# Mutations in a nanobody designed against a RelE/ParE family toxin

The starting design was a 121-residue nanobody (VHH), modelled with its CDR2 lying along a strand of the target and its CDR3 against a neighbouring helical surface. The target was a RelE/ParE family toxin from a type II toxin-antitoxin system of Methanobacteriaceae, possibly a single domain of it. The structures and binding effects described here, however plausible, were computed and not measured.

Target sequence: MAYKIIIQPALKDKFDKLEHTNYKEYKMLSKKLEEMATHATIPLNHRKLFNEFEKPLLGYKWIEINDKILIFKLDQSKEVIHLYDYMPQKDIFRFKP

Starting design: QVQLVETGGGLVQPGGSLRLSCTASGFIFGDYKMNWVRQAPGKGLEWLSGIFERGNIIIYADSVKGRFTISRDNAKNTLYLQMNSLQPDDTAVYFCARKERGSPSGDFAYWGQGTQVTVSS

Predicted complex (target, then binder):
Amino acid sequence: MAYKIIIQPALKDKFDKLEHTNYKEYKMLSKKLEEMATHATIPLNHRKLFNEFEKPLLGYKWIEINDKILIFKLDQSKEVIHLYDYMPQKDIFRFKP
Amino acid sequence: QVQLVETGGGLVQPGGSLRLSCTASGFIFGDYKMNWVRQAPGKGLEWLSGIFERGNIIIYADSVKGRFTISRDNAKNTLYLQMNSLQPDDTAVYFCARKERGSPSGDFAYWGQGTQVTVSS
């Protein structure tokens, strides 16, 4: 079962910049996204594989990729992963949907 | 050599739907991210949606999210845009565009001729 990944518009600019400035990291991130889409029911449903936010951000999840985090929501009924941000982990307090 | 040809435009009433197609040739279609862009009369270009090489990673502009659906069929070298709930403000020439590897956002070297979509009561 494969999910679709929907990237928020603001995150598109970050990904395009990353592709230009650090292609190696961009390719690693792209591969990780493909893995998430392909195996969404296993890694995203298993609590040990991702972290959760508290209120008022309940429902948002994040995973570590080196020194950065990828912030997303899972919509199981539509089989969609919504990507919201990709940022240094030290900046997690700045996340706003 | 690189060719992108958009089809499926036309005249439609408000609230209607259209499905655009973009047929690609002259390159390995599945190796490239693809995009839809439009230009309304007297306005600049507006990026609408992009899709990654395998079709499973997608981005929408806020202006079309929920109404438009991008998809691709790599076996047919074809990019699609399903447009629902069309309104007069959606009147434009619609282009498909190939994202160049490593290029800056919004920098497209290859475009189709475009297909006209007119939404009018």
């Amino acid at each position: 079962m494969a999910y679709k990944i929907i990237i928020q518009p603001a995150l598109k600019d970050k990904f395009d910049k990353l592709e230009h400035t650090n292609y190696k990291e961009y390719k690693m991130l792209s591969k990780k996204l493909e893995e998430m889409a392909t195996h969404a029911t296993i890694p995203l449903n298993h609590r040990k594989l991702f972290n959760e936010f508290e209120k008022p951000l309940l429902g948002y999840k994040w995973i570590e990729i080196n020194d950065k985090i990828l912030i997303f929501k899972l919509d199981q009924s539509k089989e969609v992963i919504h990507l919201y941000d990709y940022m240094p982990q030290k900046d997690i307090f700045r996340f706003k949907p | 050599q690189v060719q992108l040809v958009e089809t499926g435009g036309g005249l439609v009433q408000p609230g209607g739907s259209l499905r655009l197609s973009c047929t690609a040739s002259g390159f390995i279609f599945g190796d490239y991210k693809m995009n839809w862009v439009r230009q309304a009369p007297g306005k600049g270009l507006e990026w609408l949606s992009g899709i990654f090489e395998r079709g499973n990673i997608i981005i929408y502009a806020d202006s079309v999210k929920g109404r438009f659906t991008i998809s691709r069929d790599n076996a047919k070298n074809t990019l699609y845009l399903q447009m629902n709930s069309l309104q007069p403000d959606d009147t434009a020439v619609y282009f498909c565009a190939r994202k160049e590897r490593g290029s800056p956002s919004g920098d497209f070297a290859y475009w189709g001729q475009g297909t006209q979509v007119t939404v009018s009561s």

Numbering is sequential along each chain and follows no antibody scheme. Binder Asn56 and Ile58 paired backbone to backbone with the target strand at Ile5 and Ile7, while Ile57, between them, reached toward a helix. In CDR3, Lys99 formed a salt bridge with target Glu19, and Gly102 and Ser105 added hydrogen bonds. Each variant was compared with the template, meaning the best design at that point.

## Variant 1: R54Q

Arg54, in CDR2, rested against target Glu34. In the calculations, R54Q appeared neutral for binding, and the starting design remained the template. Gln54 lay against the same glutamate, which suggested that this contact did not require a positive charge.

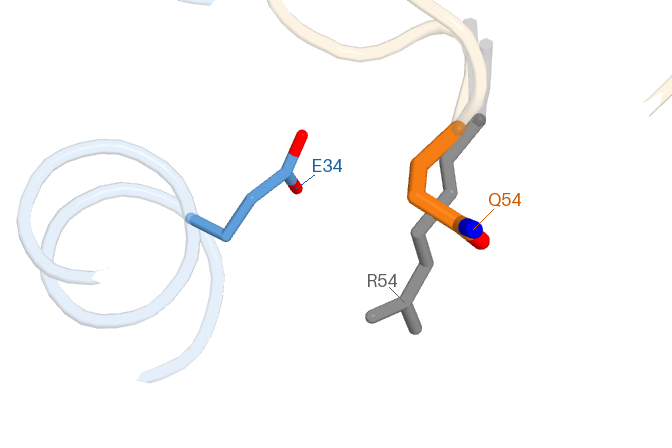
R54Q beside target Glu34, with the old side chain in gray, the new one in orange and the target in blue. Each close-up shows one of several predicted models, with close polar atoms joined by dashes; the text follows the consensus of the predictions, so the two can differ.

## Variant 2: I58A

Binder Ile58 made backbone hydrogen bonds with target Ile5 and Ile7, and its side chain covered target Ile6. Swapped into the template, I58A was predicted to impair binding and was dropped. Ala58 kept the hydrogen bonds but lost the side-chain contact, probably because a methyl group was too short to cover the strand's nonpolar surface.

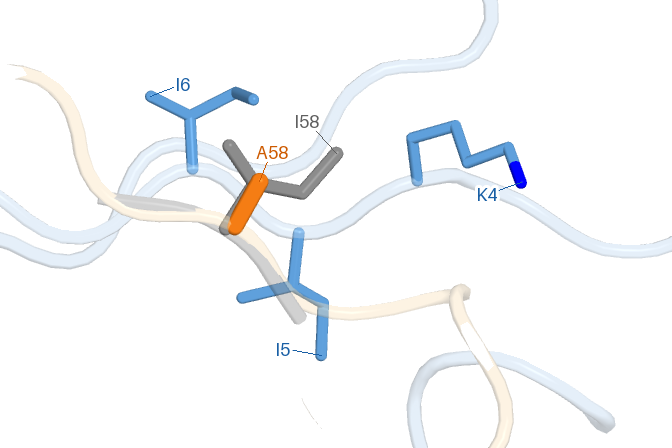
I58A with target Lys4, Ile5 and Ile6.

## Variant 3: I59N and S105R

Ile59 in CDR2 touched target Ile7 and Lys12, while Ser105 in CDR3 hydrogen-bonded to target Lys12 and Asp16. In the computational screen, I59N with S105R was predicted to leave binding about the same, so the template stood. Asn59 kept both neighbours, whereas Arg105 found no lasting partner. The serine's hydrogen bonds may have been worth little, although opposing effects of the two mutations could also have cancelled.

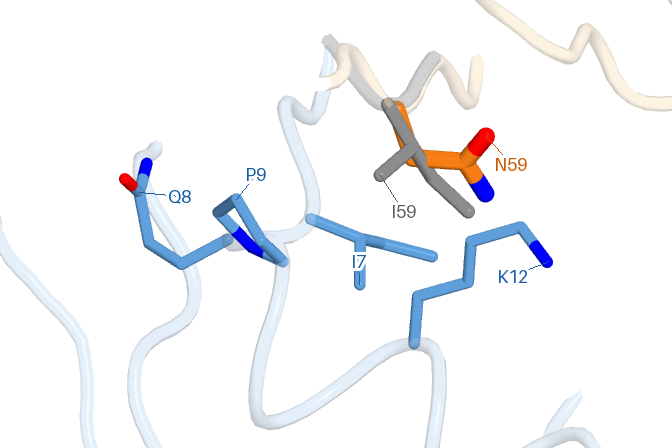
I59N with target Ile7, Gln8, Pro9 and Lys12.

## Variant 4: I57D

Binder Ile57 sat between Ile5 and Ile7 of the target strand and Leu33 and Glu34 of a target helix. For I57D, the predicted verdict on binding was strongly unfavorable, and the mutation was discarded. The variant could not be placed on the target with confidence. Burying a carboxylate among nonpolar side chains, next to a glutamate, would probably be costly.

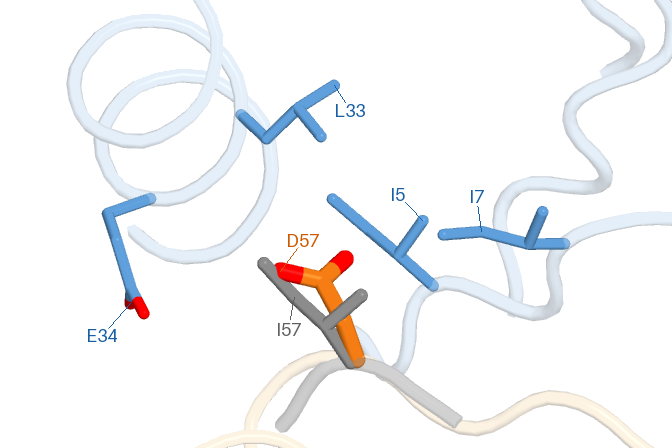
I57D laid onto the template's pose, with target Ile5, Ile7, Leu33 and Glu34.

## Variant 5: G55Y

Gly55 in CDR2 hydrogen-bonded through its backbone to target Lys4. With G55Y, the modelled interface was likely worse than that of the template, which was retained. Tyr55 made no stable contact and binder Ile58 came away from target Ile6, although binder Lys33 gained a salt bridge to target Glu19. Glycine may have allowed a loop shape that tyrosine could not easily adopt.

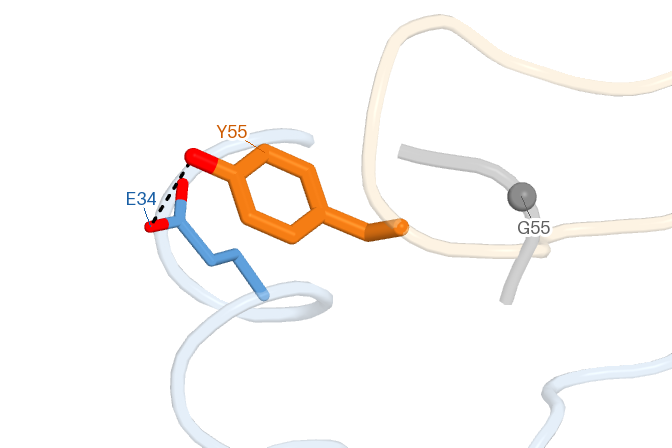
G55Y near target Glu34, with the old binder laid onto the new pose.

## Variant 6: K33M

Lys33, in CDR1, donated a hydrogen bond to target Tyr26. As computed, K33M appeared to make little difference to binding, and it was not kept. Met33 had no persistent contact with the target, so the lysine's hydrogen bond probably contributed little in this template.

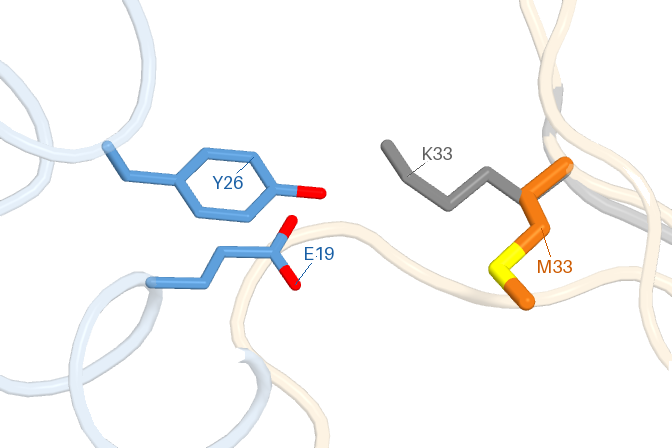
K33M with target Glu19 and Tyr26.

## Variant 7: I57N

Binder Ile57 filled the space bounded by target Ile5, Ile7, Leu33 and Glu34. Placed in the template, I57N severely impaired predicted binding and was set aside. No reliable bound arrangement emerged. Since asparagine is uncharged, charge alone was unlikely to explain the aspartate result; both mutations put a polar group in a largely nonpolar pocket.

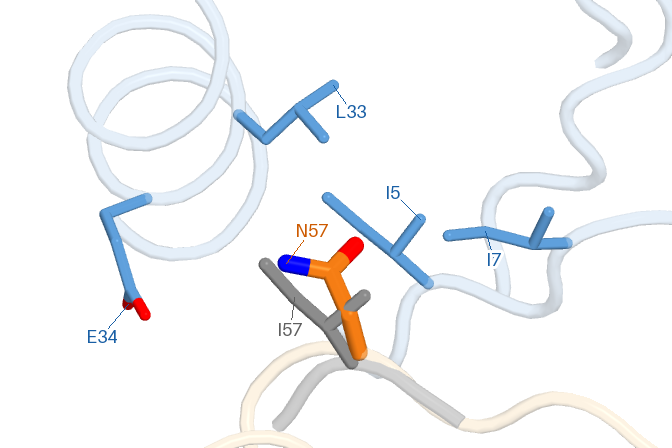
I57N laid onto the template's pose, with target Ile5, Ile7, Leu33 and Glu34.

## Variant 8: I57Y

I57Y put an aromatic ring where binder Ile57 bridged the target's strand and helix. The screen predicted much weaker binding, and isoleucine stayed. The position of this variant on the target was uncertain, so no new contacts could be trusted. The pocket plausibly restricted size and shape as well as polarity.

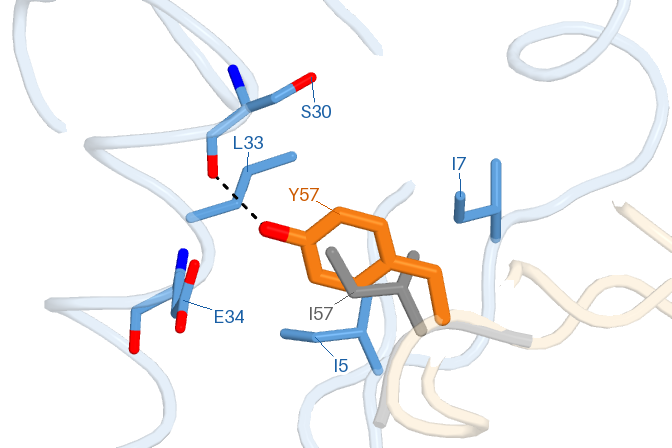
I57Y with target Ile5, Ile7, Ser30, Leu33 and Glu34.

## Variant 9: S105P

Binder Ser105 hydrogen-bonded to target Lys12 and Asp16 and also leaned on the aspartate. The computed binding verdict on S105P was favorable, and this variant became the template. Pro105 gave up the hydrogen bonds and lay against target Asp16 and Lys17, while binder Pro104 gained contact with target His20. Proline restricts the backbone, so two in a row may have held CDR3 in a shape that matched the helix.

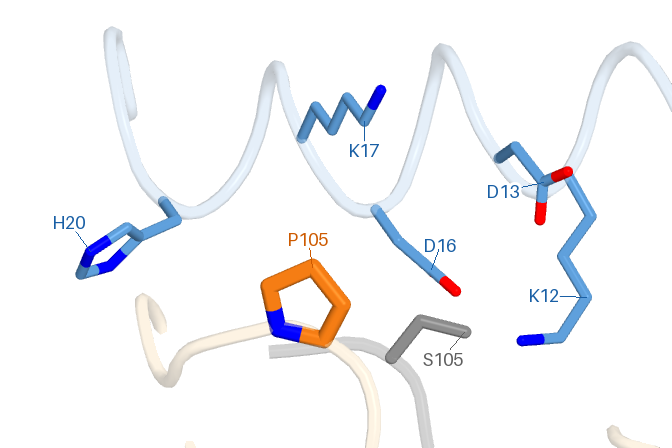
S105P with target Lys12, Asp13, Asp16, Lys17 and His20.

## Variant 10: K33F and P105Q

In the new template, binder Lys33 rested on target Tyr26, and binder Pro105 on target Asp16 and Lys17. With K33F and P105Q, the predicted interface was likely far worse than the template's, and neither was kept. The complex had no dependable geometry. Losing the proline may have loosened CDR3, but that effect could not be separated from the effect of the phenylalanine.

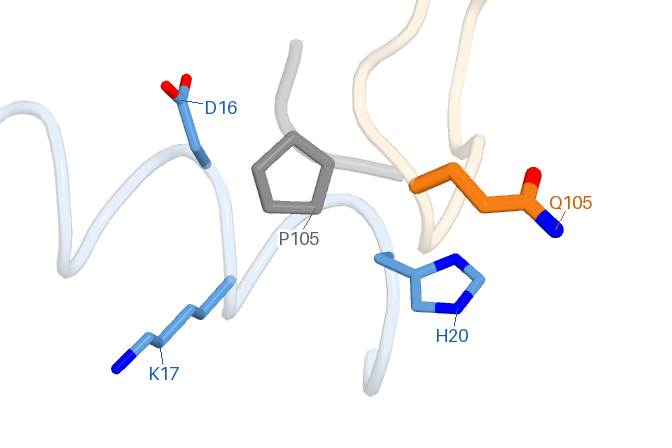
P105Q laid onto the template's pose, with target Asp16, Lys17 and His20.

## Variant 11: I57P

Binder Ile57 touched target Ile5, Ile7, Leu33 and Glu34 from the middle of the paired CDR2 segment. In the calculations, I57P appeared to compromise binding badly, and it was dropped. Pro57 still reached target Ile5, Ile7 and Leu33, along with Phe15. Binder Phe52 gained contacts with target Phe15 and Tyr26, and binder Lys33 a salt bridge to target Asp16.

However, binder Gly55 and Asn56 lost their backbone hydrogen bonds to the strand, and binder Ile58 left target Ile6. Proline probably distorted the strand pairing, at a cost the added contacts did not repay.

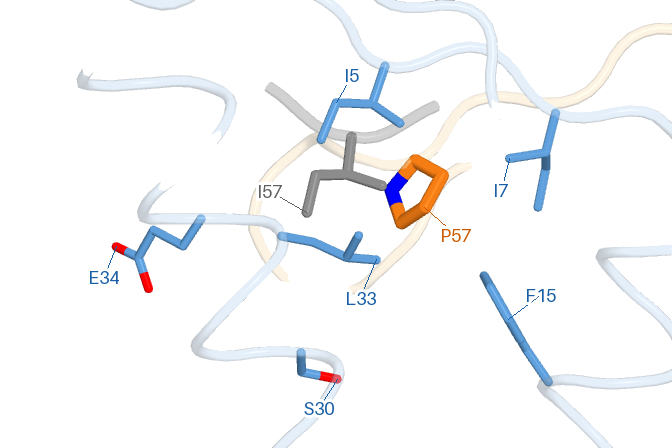
I57P with target Ile5, Ile7, Phe15, Ser30, Leu33 and Glu34.

## Variant 12: P105N

Binder Pro105 sat on the helix at target Asp16 and Lys17. Introduced into the template, P105N was expected to impair binding, so proline was retained. Asn105 held no consistent contact, although framework Tyr60 gained one with target Ile6. This single mutation supported the idea that the ring's fit or rigidity mattered.

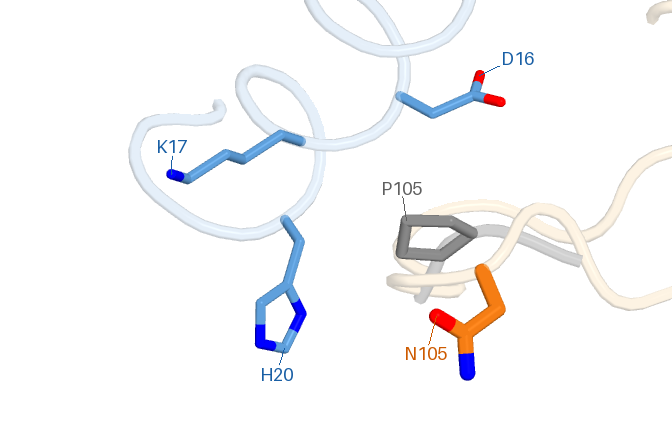
P105N with target Asp16, Lys17 and His20.

## Variant 13: I58L and G102D

The side chain of binder Ile58 covered target Ile6, and the backbone of Gly102 in CDR3 hydrogen-bonded to target Glu19 and His20. Together, I58L and G102D were predicted to leave binding essentially unchanged, and the template stood. Leu58 preserved the strand pairing but traded target Ile6 for Lys4, while Asp102 only grazed target His20. Whether each mutation was neutral or one offset the other remained unresolved.

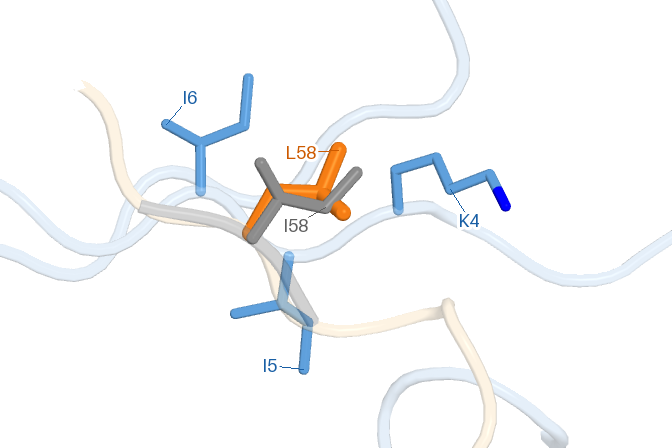
I58L with target Lys4, Ile5 and Ile6.

## Variant 14: I58M

Binder Ile58 paired with target Ile5 and Ile7 and laid its branched side chain on target Ile6. For I58M, the predicted effect on binding was favorable, and it joined S105P in the template. Met58 kept the backbone bonds and touched both Lys4 and Ile6 of the target, and binder Tyr60 also settled against that isoleucine. The longer, flexible side chain probably covered more of the strand than alanine, isoleucine or leucine had.

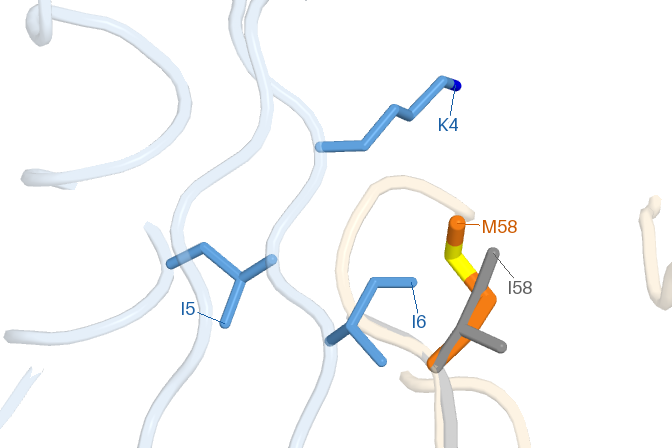
I58M with target Lys4, Ile5 and Ile6.

## Variant 15: P105L

Binder Pro105 still contacted target Asp16 and Lys17. With P105L, the computed interface was likely much worse than the template's, and the mutation was rejected. Leu105 touched only target Asp16. Binder Pro104 also lost target His20, and binder Lys33 lost target Tyr26. Nonpolar character alone thus seemed insufficient here, pointing again to proline's shape and backbone constraint.

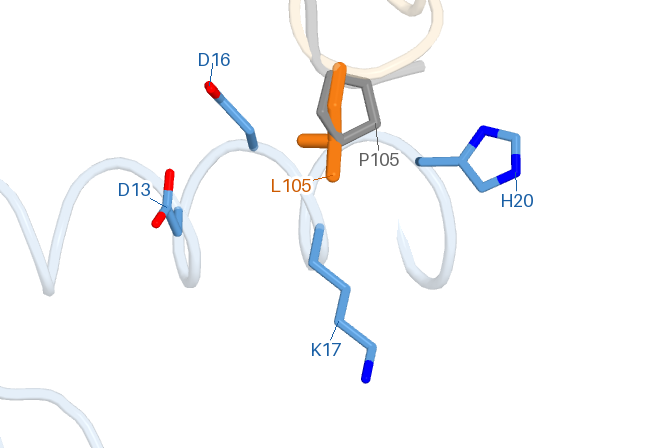
P105L with target Asp13, Asp16, Lys17 and His20.

## Variant 16: N56I and R101K

Asn56 in CDR2 paired with the backbone of target Ile5 and touched target Ala37, while Arg101 in CDR3 lay against target Tyr23. As modelled, N56I with R101K appeared to boost binding, and both entered the template. Ile56 kept the backbone bond and now rested on target Glu34, and Lys101 stayed on the tyrosine. Binder Lys33 exchanged its packing against target Tyr26 for a salt bridge to target Glu19, while binder Phe52 gained contact with Tyr26.

Isoleucine may have suited the aliphatic part of the Glu34 side chain, but neither mutation was tested alone, so the credit belonged to the pair.

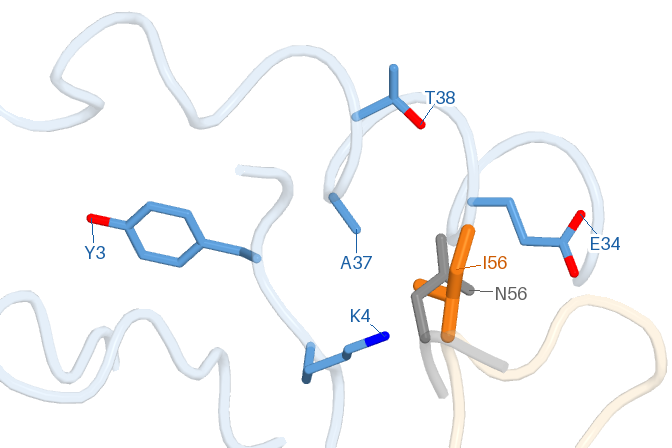
N56I with target Tyr3, Lys4, Glu34, Ala37 and Thr38.

## Variant 17: S103I and P105A

In CDR3, Ser103 only brushed target Asp16, Glu19 and His20, while Pro105 lay against target Asp16 and Lys17. Swapped into the template, S103I and P105A impaired predicted binding and were not carried forward. Ile103 found no regular partner, Ala105 scarcely reached target Lys12 and Asp16, and binder Phe52 lost target Tyr26. The result matched the other proline replacements, though Ile103 may have contributed.

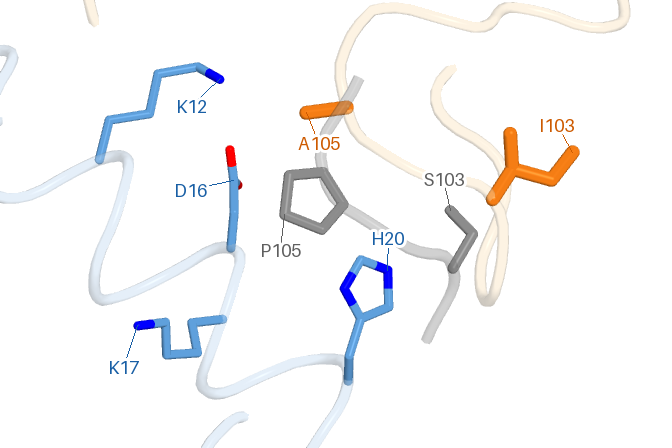
P105A and S103I with target Lys12, Asp16, Lys17 and His20.

## Variant 18: P104L and P105S

Binder Pro104 touched target His20, next to the contacts of Pro105 with target Asp16 and Lys17. In the screen, P104L with P105S was predicted to weaken binding, and the template was kept. Leu104 held on to the histidine and Ser105 hydrogen-bonded to target Lys12, Asp13 and Asp16, but binder Lys101 lost target Tyr23. Removing both prolines may have made the loop too flexible for those hydrogen bonds to compensate.

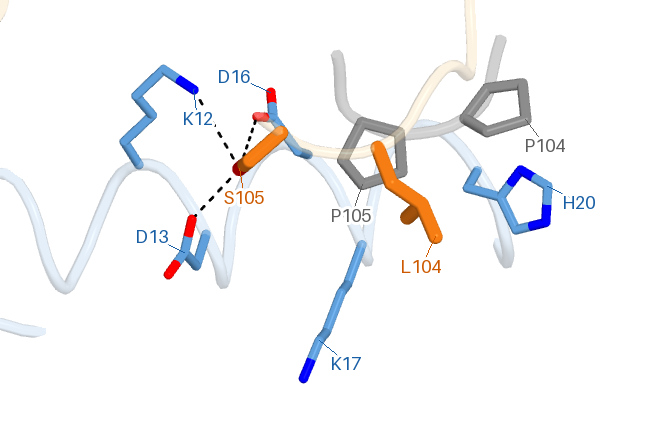
P105S and P104L with target Lys12, Asp13, Asp16, Lys17 and His20.

## The final design

The best design was variant 16, which carried N56I, I58M, R101K and S105P. Its predicted binding was far better than that of the starting design, and its interface was modelled with confidence.

Final sequence: QVQLVETGGGLVQPGGSLRLSCTASGFIFGDYKMNWVRQAPGKGLEWLSGIFERGIIMIYADSVKGRFTISRDNAKNTLYLQMNSLQPDDTAVYFCARKEKGSPPGDFAYWGQGTQVTVSS

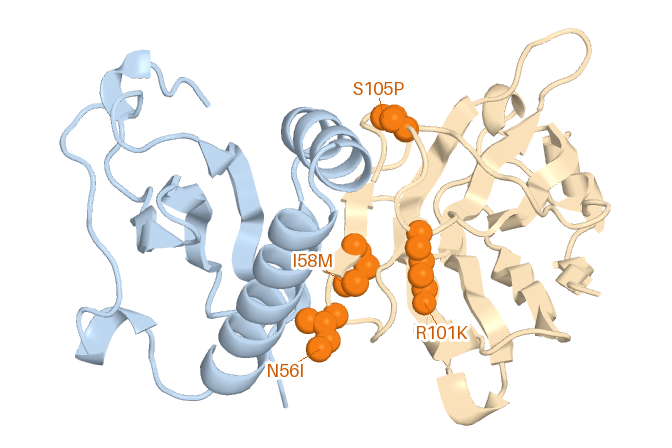
The whole final complex, with the target in pale blue, the binder in pale orange and the side chains that differ from the start as orange spheres.

## What this target wants from a binder

The predictions favored a CDR2 that paired with the target strand through the backbones of binder positions 56 and 58. Between them, Ile57 filled the pocket formed by target Ile5, Ile7, Leu33 and Glu34, and its charged, polar, aromatic and proline replacements all fared far worse. Glycine was preferred to tyrosine at binder position 55. At 58, a long nonpolar side chain did best: in the final model, Met58 lay on target Lys4 while binder Tyr60 covered target Ile6. Binder Trp47, Phe52 and Ile59 extended the packing over target Ile7, Lys12 and Tyr26.

On the helical surface, the predictions favored proline at binder position 105, against target Asp16 and Lys17, with Pro104 on target His20. Binder Lys33 and Lys99 formed salt bridges with target Glu19, although methionine had been tolerated at 33 in the starting design, as had glutamine at 54. Binder Ile56 and Lys101 were supported only as a pair.

The changes to avoid, by these predictions, were those that disturbed the fit at binder position 57, cut back the side chain at 58, disrupted the strand pairing or removed Pro105. Extra hydrogen bonds or salt bridges did not make up for such losses.